Designing a nanobody against a YjgF-like protein

The target is a YjgF-like protein.

Target sequence: MVQSNTIISTTEAPSAIGPYSQAIKTGHGLIFISGCIPLDPITMKVVGSNGDVAAQTAQCLANLKSVLAASGATVESVVKTTVFIKDMESFGTINEVYAKTFTDHKPARSCVEVSRLPKDVLVEIEAIATVV

Starting nanobody, numbered sequentially along the chain: QVQLQESGGGLVQAGGSLRLSCAVSGSIPRIVLLGWYRQAPGKQREFVASIYEEGAAKYRDSVKGRFTISRDNAKNTVYLQMNSLKPEDTAVYYCNAILGFDLSPDDEDGYWGQGTQVTVSS

Modelled complex:
Amino acid sequence: MVQSNTIISTTEAPSAIGPYSQAIKTGHGLIFISGCIPLDPITMKVVGSNGDVAAQTAQCLANLKSVLAASGATVESVVKTTVFIKDMESFGTINEVYAKTFTDHKPARSCVEVSRLPKDVLVEIEAIATVV
Amino acid sequence: QVQLQESGGGLVQAGGSLRLSCAVSGSIPRIVLLGWYRQAPGKQREFVASIYEEGAAKYRDSVKGRFTISRDNAKNTVYLQMNSLKPEDTAVYYCNAILGFDLSPDDEDGYWGQGTQVTVSS
């Protein structure tokens, strides 16, 4: 018998605007979370559109927390993050905000500079979590 | 082409009611979020209410309990029922739509209507 996957959906994080789910939870308790960009879930507009990378990072992490909660998970459930950034010179600022969410619990991480992100945002964060 | 057509604005006495409508037309794959914003003279445009495709609604605190947003997905139309209107609600009201699969890199935050004037007299 193939264990079924659960599609995770919440309005406490930005709805999917394309052919993807906010997260997929496998029957074995792995949760794959789509990259969170700094959209305000109330308006679906970019937070910090004036180039405020700290505000953008904070909104990405707030959206991640909302998707985690909808998945039955917490920040402590996260085992891997991938942080996509527009400009490596912002890494220190992004790290400062990131560290407020991942204080004692620090998942495995990659951080990579990219040429462009959706909605021309400055940061996108995806995650893998587990609840077993 | 996607177009938003607003209607239902006008002049009303304080304590009165108005119902705004906004129809979204054109070749539309999906409407994820519909919303109402308003702008009074000399002020920045401000959020009033939004509603997701599945019916979840959010409101600006100052309008909670007085305004109700709703949508008819079959007609691609959003409504704002405005009750107990106050002079402070006087503004141009704008409809906004966020569509699915709109990954355009342009600077627009979705699609906007031209606005409808609401004037609340004391």

All structures and binding effects described here are computed, not measured.

With L to V at position 33 and D to I at position 102, the binder's predicted affinity falls sharply. Binder L33 originally rests against target T43 and M44, while D102 only grazes the target. The new design has no reliable placement, so neither substitution can be singled out. The starting design remains the incumbent, the best so far.

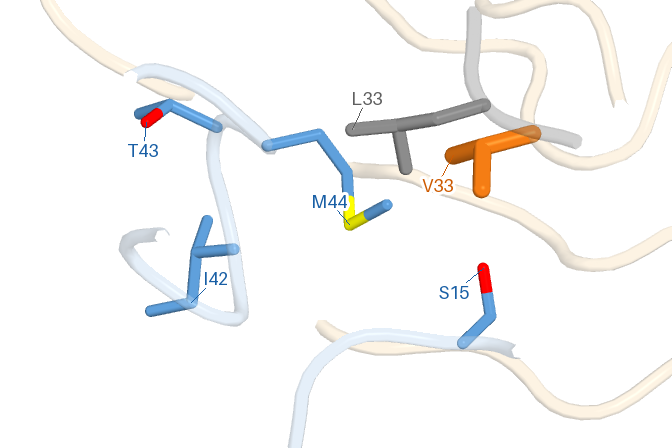
L to V at position 33, with the old side chain gray, the new one orange, and target S15, I42, T43 and M44 blue. The close-ups each come from a single predicted structure, whose polar contacts are dashed; the text follows the consensus of the predictions, so the two can differ.

Under F to Y at position 101 and D to Y at position 102, modelled binding is essentially unaffected. The binder loses hydrogen bonds to the backbone of target A16 and I17. Its D106 gains a salt bridge to target R116, perhaps in compensation, but also approaches the like-charged target D120. The incumbent stays.

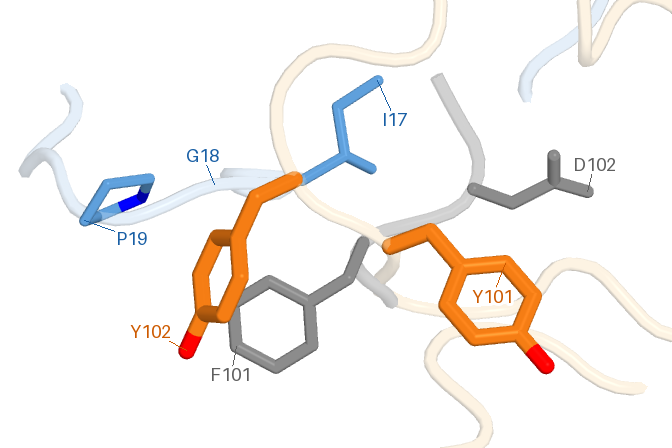
F to Y at position 101 and D to Y at position 102 near target I17, G18 and P19, with the old binder overlaid on the new pose.

Substituting D to F at position 102 and L to Y at position 103 leaves the predicted interaction about the same. Binder L103 lay against target I17, whereas neither new ring finds a lasting partner. New bonds from binder P105 and D106 to target K119 and R116 may offset that loss. Neither substitution is kept.

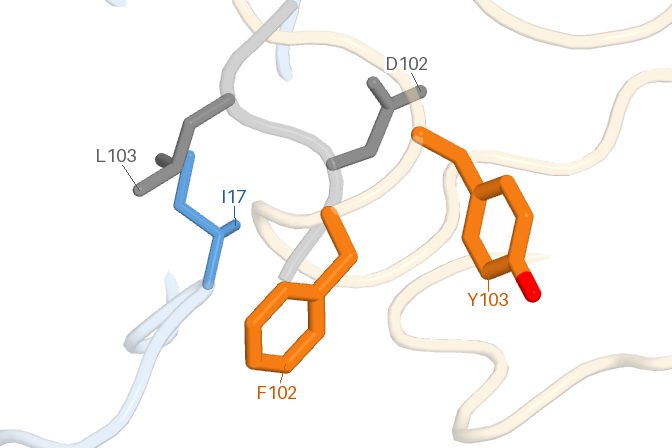
D to F at position 102 and L to Y at position 103, with target I17.

For E to S at position 108, computed binding improves over the incumbent. The glutamate had no stable contact; the serine brushes target M44, K45 and K119, and binder D109 gains a salt bridge to K45. The benefit may therefore be indirect, through better placement of the neighboring aspartate. This design becomes the incumbent.

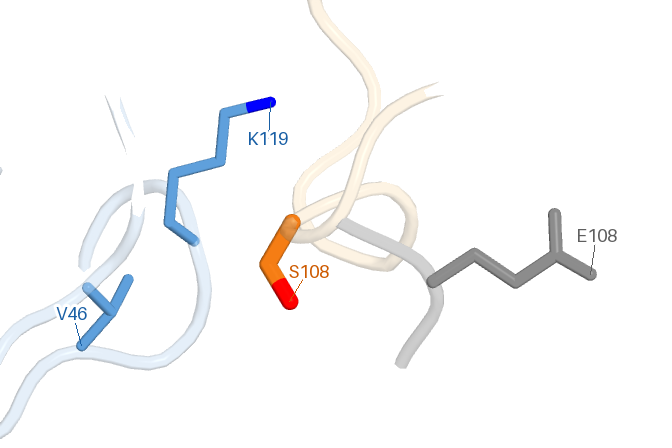
E to S at position 108 near target V46 and K119, with the old binder overlaid on the new pose.

Combining Y to F at position 52 with D to T at position 106 likely disfavors complex formation. Without its hydroxyl, binder residue 52 loses a hydrogen bond to the backbone of target P41, and its contact with target M44 also goes. Binder T106 adds only glancing contacts. The losses at 52 are a plausible cause, and the pair is dropped.

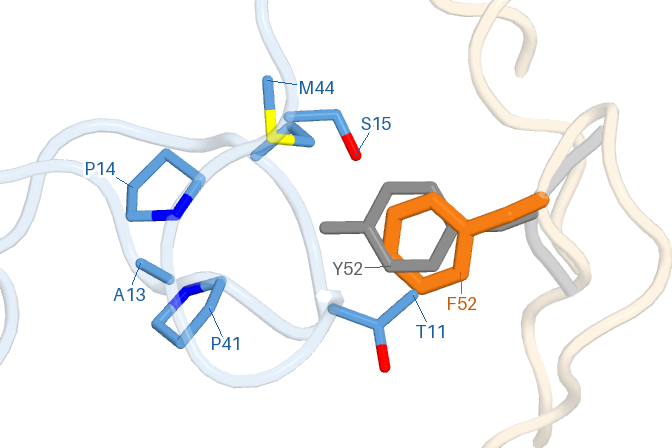
Y to F at position 52, with target T11, S15, P41 and M44.

The prediction for K to M at position 58 and I to E at position 98 is greatly impaired binding. Binder M58 gives up a salt bridge to target E12. Binder E98 trades packing against target M44 for a salt bridge to K45, while binder Y37 loses contact with target T43 and K45. A new charge pair apparently need not repay the contacts lost with it.

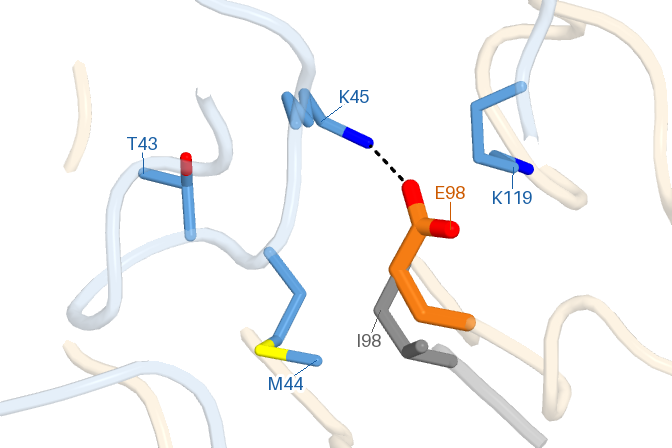
I to E at position 98, with target T43, M44, K45 and K119.

With Y to N at position 52 and S to E at position 108, expected affinity drops steeply, and no dependable complex emerges. Asparagine is probably too short to reach target P41 as tyrosine did, but the design also reverses the helpful substitution at 108.

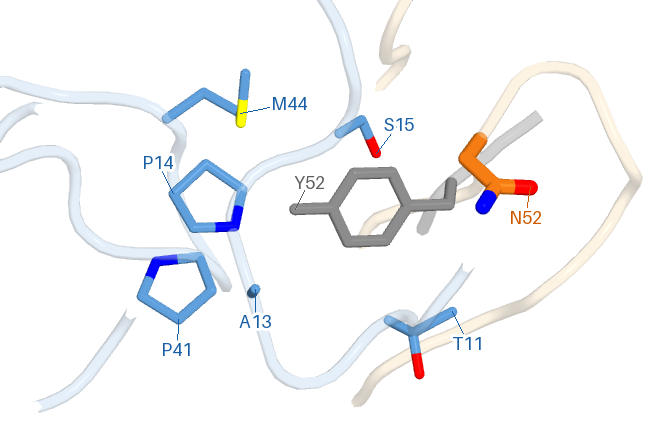
Y to N at position 52, with target T11, S15, P41 and M44.

Under S to G at position 50 and K to R at position 58, predicted binding is much worse. In the incumbent, S50 hydrogen-bonds to the backbone of target I42, and K58 pairs with target E12. Arginine keeps the charge, but glycine removes the hydroxyl. That loss is a suspect, although the new arrangement is too uncertain to inspect.

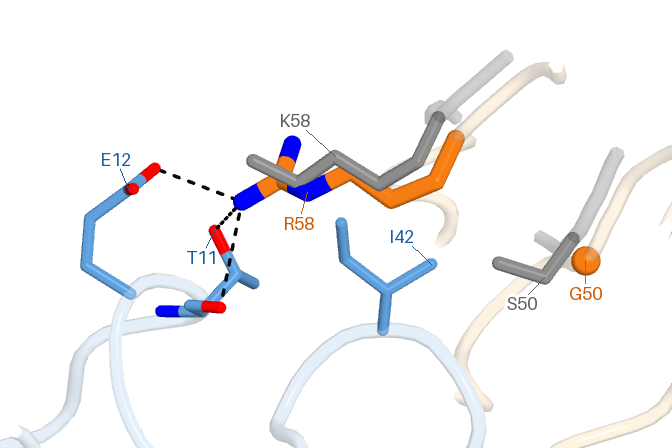
S to G at position 50 and K to R at position 58, with target T11, E12 and I42.

On its own, V to A at position 32 greatly weakens the modelled interaction. Valine sits against target I17, which alanine scarcely reaches. The backbone hydrogen bond between binder F101 and I17 also disappears, suggesting that this small hydrophobic contact helps hold the target loop against the binder's CDR3 loop. Valine stays.

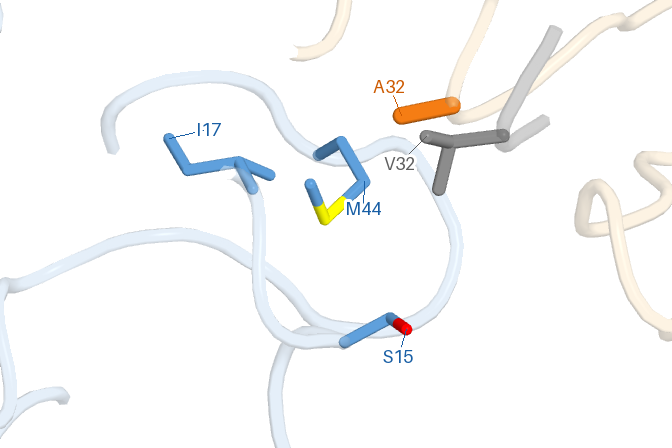
V to A at position 32, with target S15, I17 and M44.

For S to G at position 50 and P to V at position 105, computed binding deteriorates severely versus the incumbent. Binder P105 had leaned on target R116, and the new design yields no trustworthy contacts. A second setback with G50 points toward the serine's hydrogen bond, though neither design isolates it.

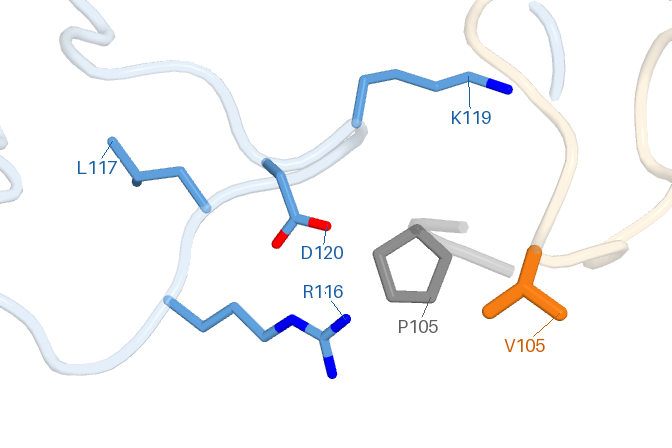
P to V at position 105 near target R116, K119 and D120, with the variant overlaid on the earlier design's pose.

Pairing V to G at position 32 with D to G at position 109 likely disfavors complex formation strongly. The side chains that met target I17 and K45 are both gone, and the binder has no clear placement. Given the alanine result, the loss at 32 could be enough.

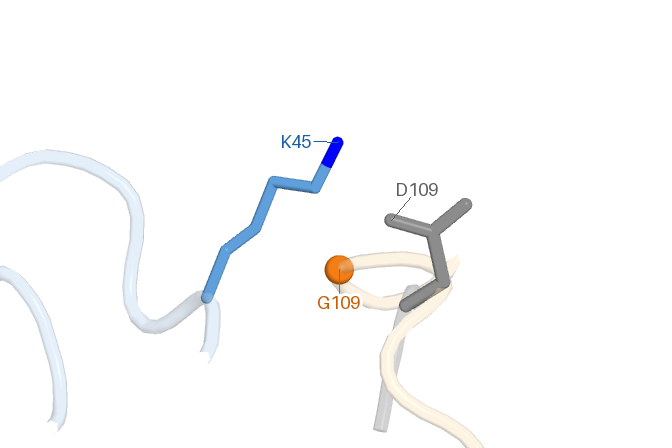
D to G at position 109, with target K45.

The prediction for L to M at position 33 and S to Y at position 108 is roughly unaltered binding. Binder M33 keeps leucine's contacts and adds target I42, while binder Y108 hydrogen-bonds to the backbone of target K119 and D120. The contacts do not explain the lack of gain, and the incumbent stands.

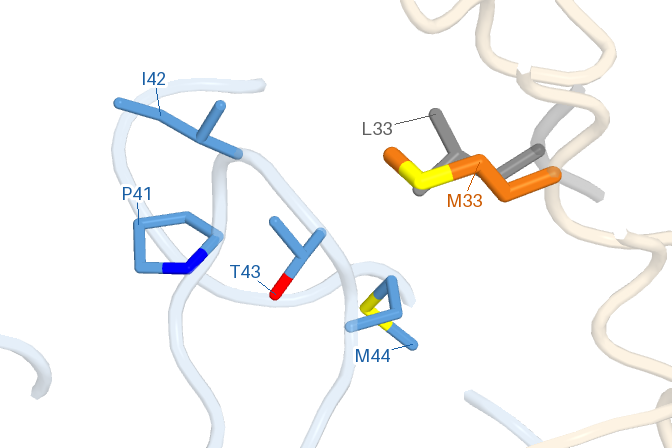
L to M at position 33, with target P41, I42, T43 and M44.

With Y to D at position 52 and D to M at position 109, predicted affinity plunges, leaving no credible bound structure. Aspartate lacks tyrosine's reach and its hydrogen bond donor for target P41, and methionine cannot form a salt bridge with target K45. Either loss could matter.

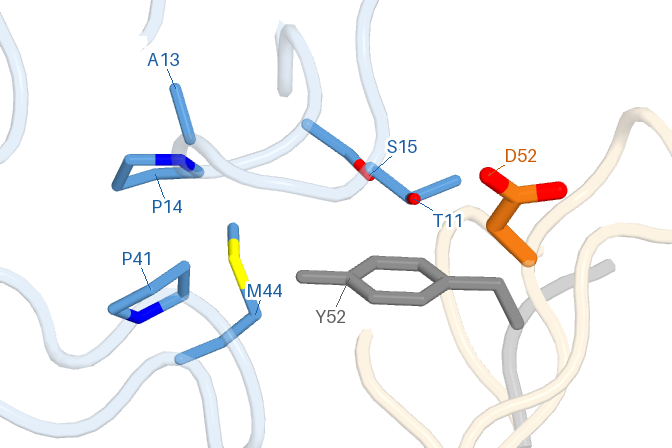
Y to D at position 52, with target T11, S15, P41 and M44.

Under R to K at position 30 and S to N at position 50, modelled binding is far worse. The original residues hydrogen-bond to the backbone of target A16 and I42. Both replacements can donate such bonds, so geometry may be the problem, but the complex is too poorly defined to tell.

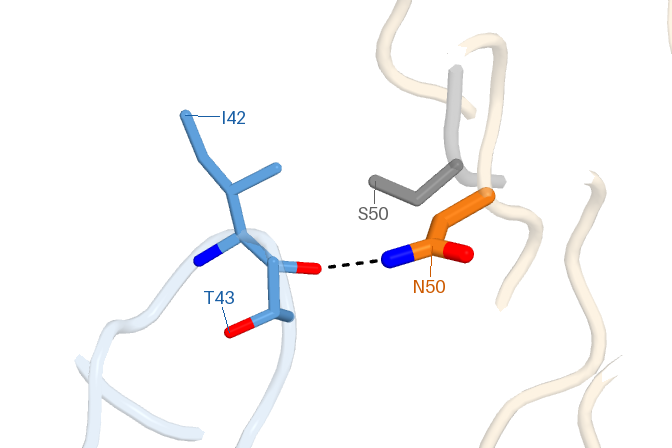
S to N at position 50, with target I42 and T43.

Substituting P to S at position 29 and Y to R at position 52 strengthens the predicted interaction. Binder residue 29 has no persistent contact before or after. Binder R52 keeps the bond to target P41 and adds hydrogen bonds to target S15 and the backbone of T11 and A13. Arginine's length and multiple donors seem well suited to these loop carbonyls, though S29 may contribute. Both substitutions pass into the new incumbent.

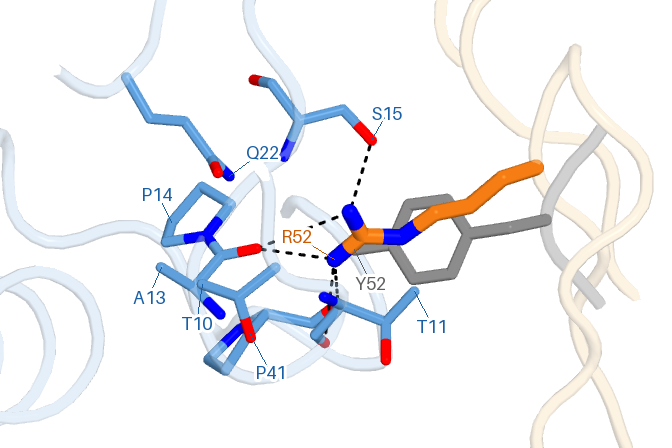
Y to R at position 52, with target T11, A13, S15 and P41.

For K to Y at position 58 and F to Y at position 101, computed binding improves over the incumbent. Binder Y58 exchanges the salt bridge with target E12 for a hydrogen bond to the backbone of T11, still touching I42. Binder Y101 retains the backbone bond to target I17, and its packing shifts from I17 and G18 to G18 and P19. The credit cannot be divided, and both are carried forward.

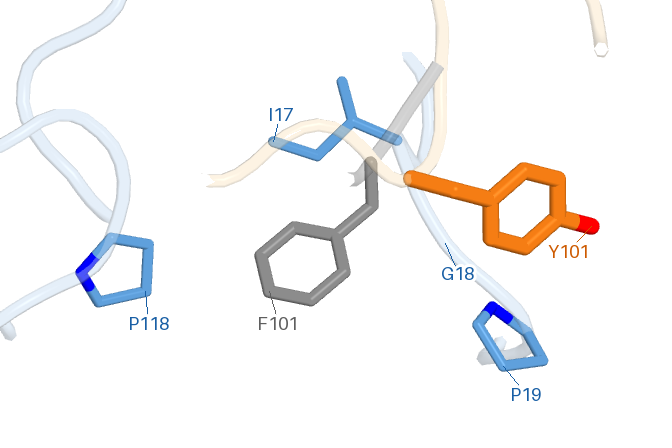
F to Y at position 101, with target I17, G18, P19 and P118.

The single substitution R to H at position 52 likely disfavors complex formation by a wide margin. Histidine still bonds to target S15 but loses the backbone bonds to T11, A13 and P41, presumably because it is shorter and has fewer donors. The salt bridge from binder D109 to target K45 also breaks. Arginine stays.

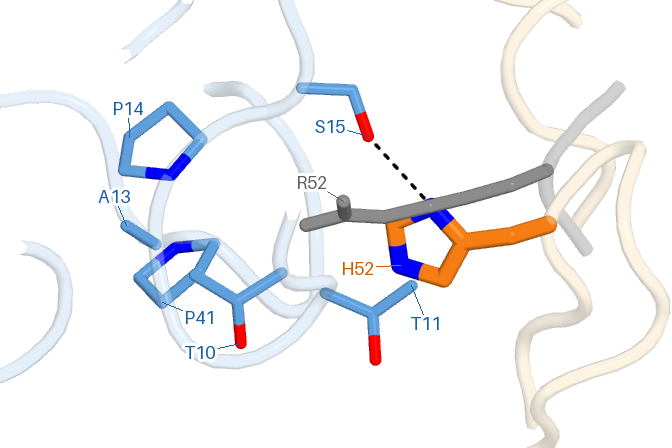
R to H at position 52, with target T11, A13, S15 and P41.

The prediction for L to Y at position 33 and D to Y at position 109 is severely impaired binding, with no settled placement. A ring at 33 may crowd target T43 and M44, while one at 109 removes the charge that paired with target K45. The incumbent is retained.

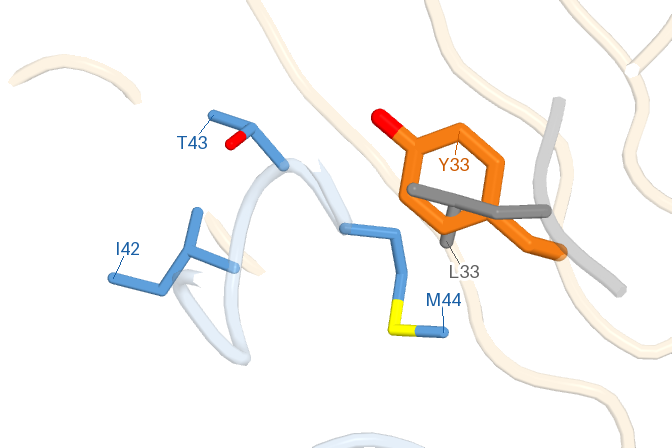
L to Y at position 33, with target I42, T43 and M44.

The best design overall carries S29, R52, Y58, Y101 and S108. Its interface is confidently modelled, and it is predicted to bind far better than the starting nanobody.

Final sequence: QVQLQESGGGLVQAGGSLRLSCAVSGSISRIVLLGWYRQAPGKQREFVASIREEGAAYYRDSVKGRFTISRDNAKNTVYLQMNSLKPEDTAVYYCNAILGYDLSPDDSDGYWGQGTQVTVSS

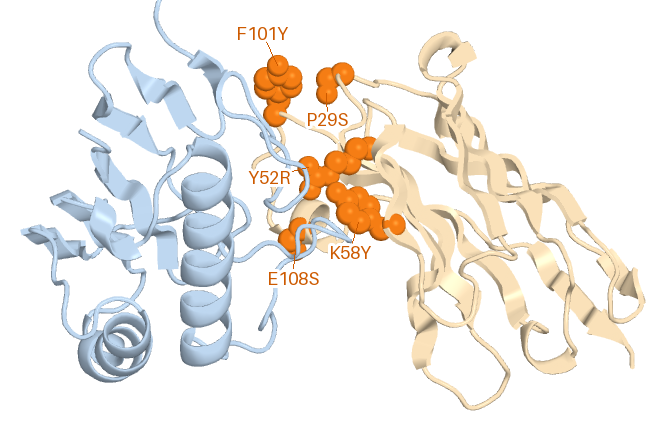
The final complex, with the target pale blue, the binder pale orange, and side chains that differ from the start as orange spheres.

Against this target, the predictions favor a binder that hydrogen-bonds to exposed loop backbone. Binder position 52 does best with the long, multiple-donor side chain of arginine, accompanied by R30, S50, Y58 and the backbone of Y101. Aliphatic side chains at binder positions 32, 33 and 98 cover target I17, T43 and M44. An aspartate at 109 pairs with target K45, and beside it, serine is preferred to glutamate at 108.

The clearest things to avoid are shrinking V32 and placing a short side chain at 52. Paired substitutions also argue, less directly, against replacing S50 or D109, charging position 98, or putting valine or tyrosine at 33. Extra contacts alone do not guarantee better predicted binding.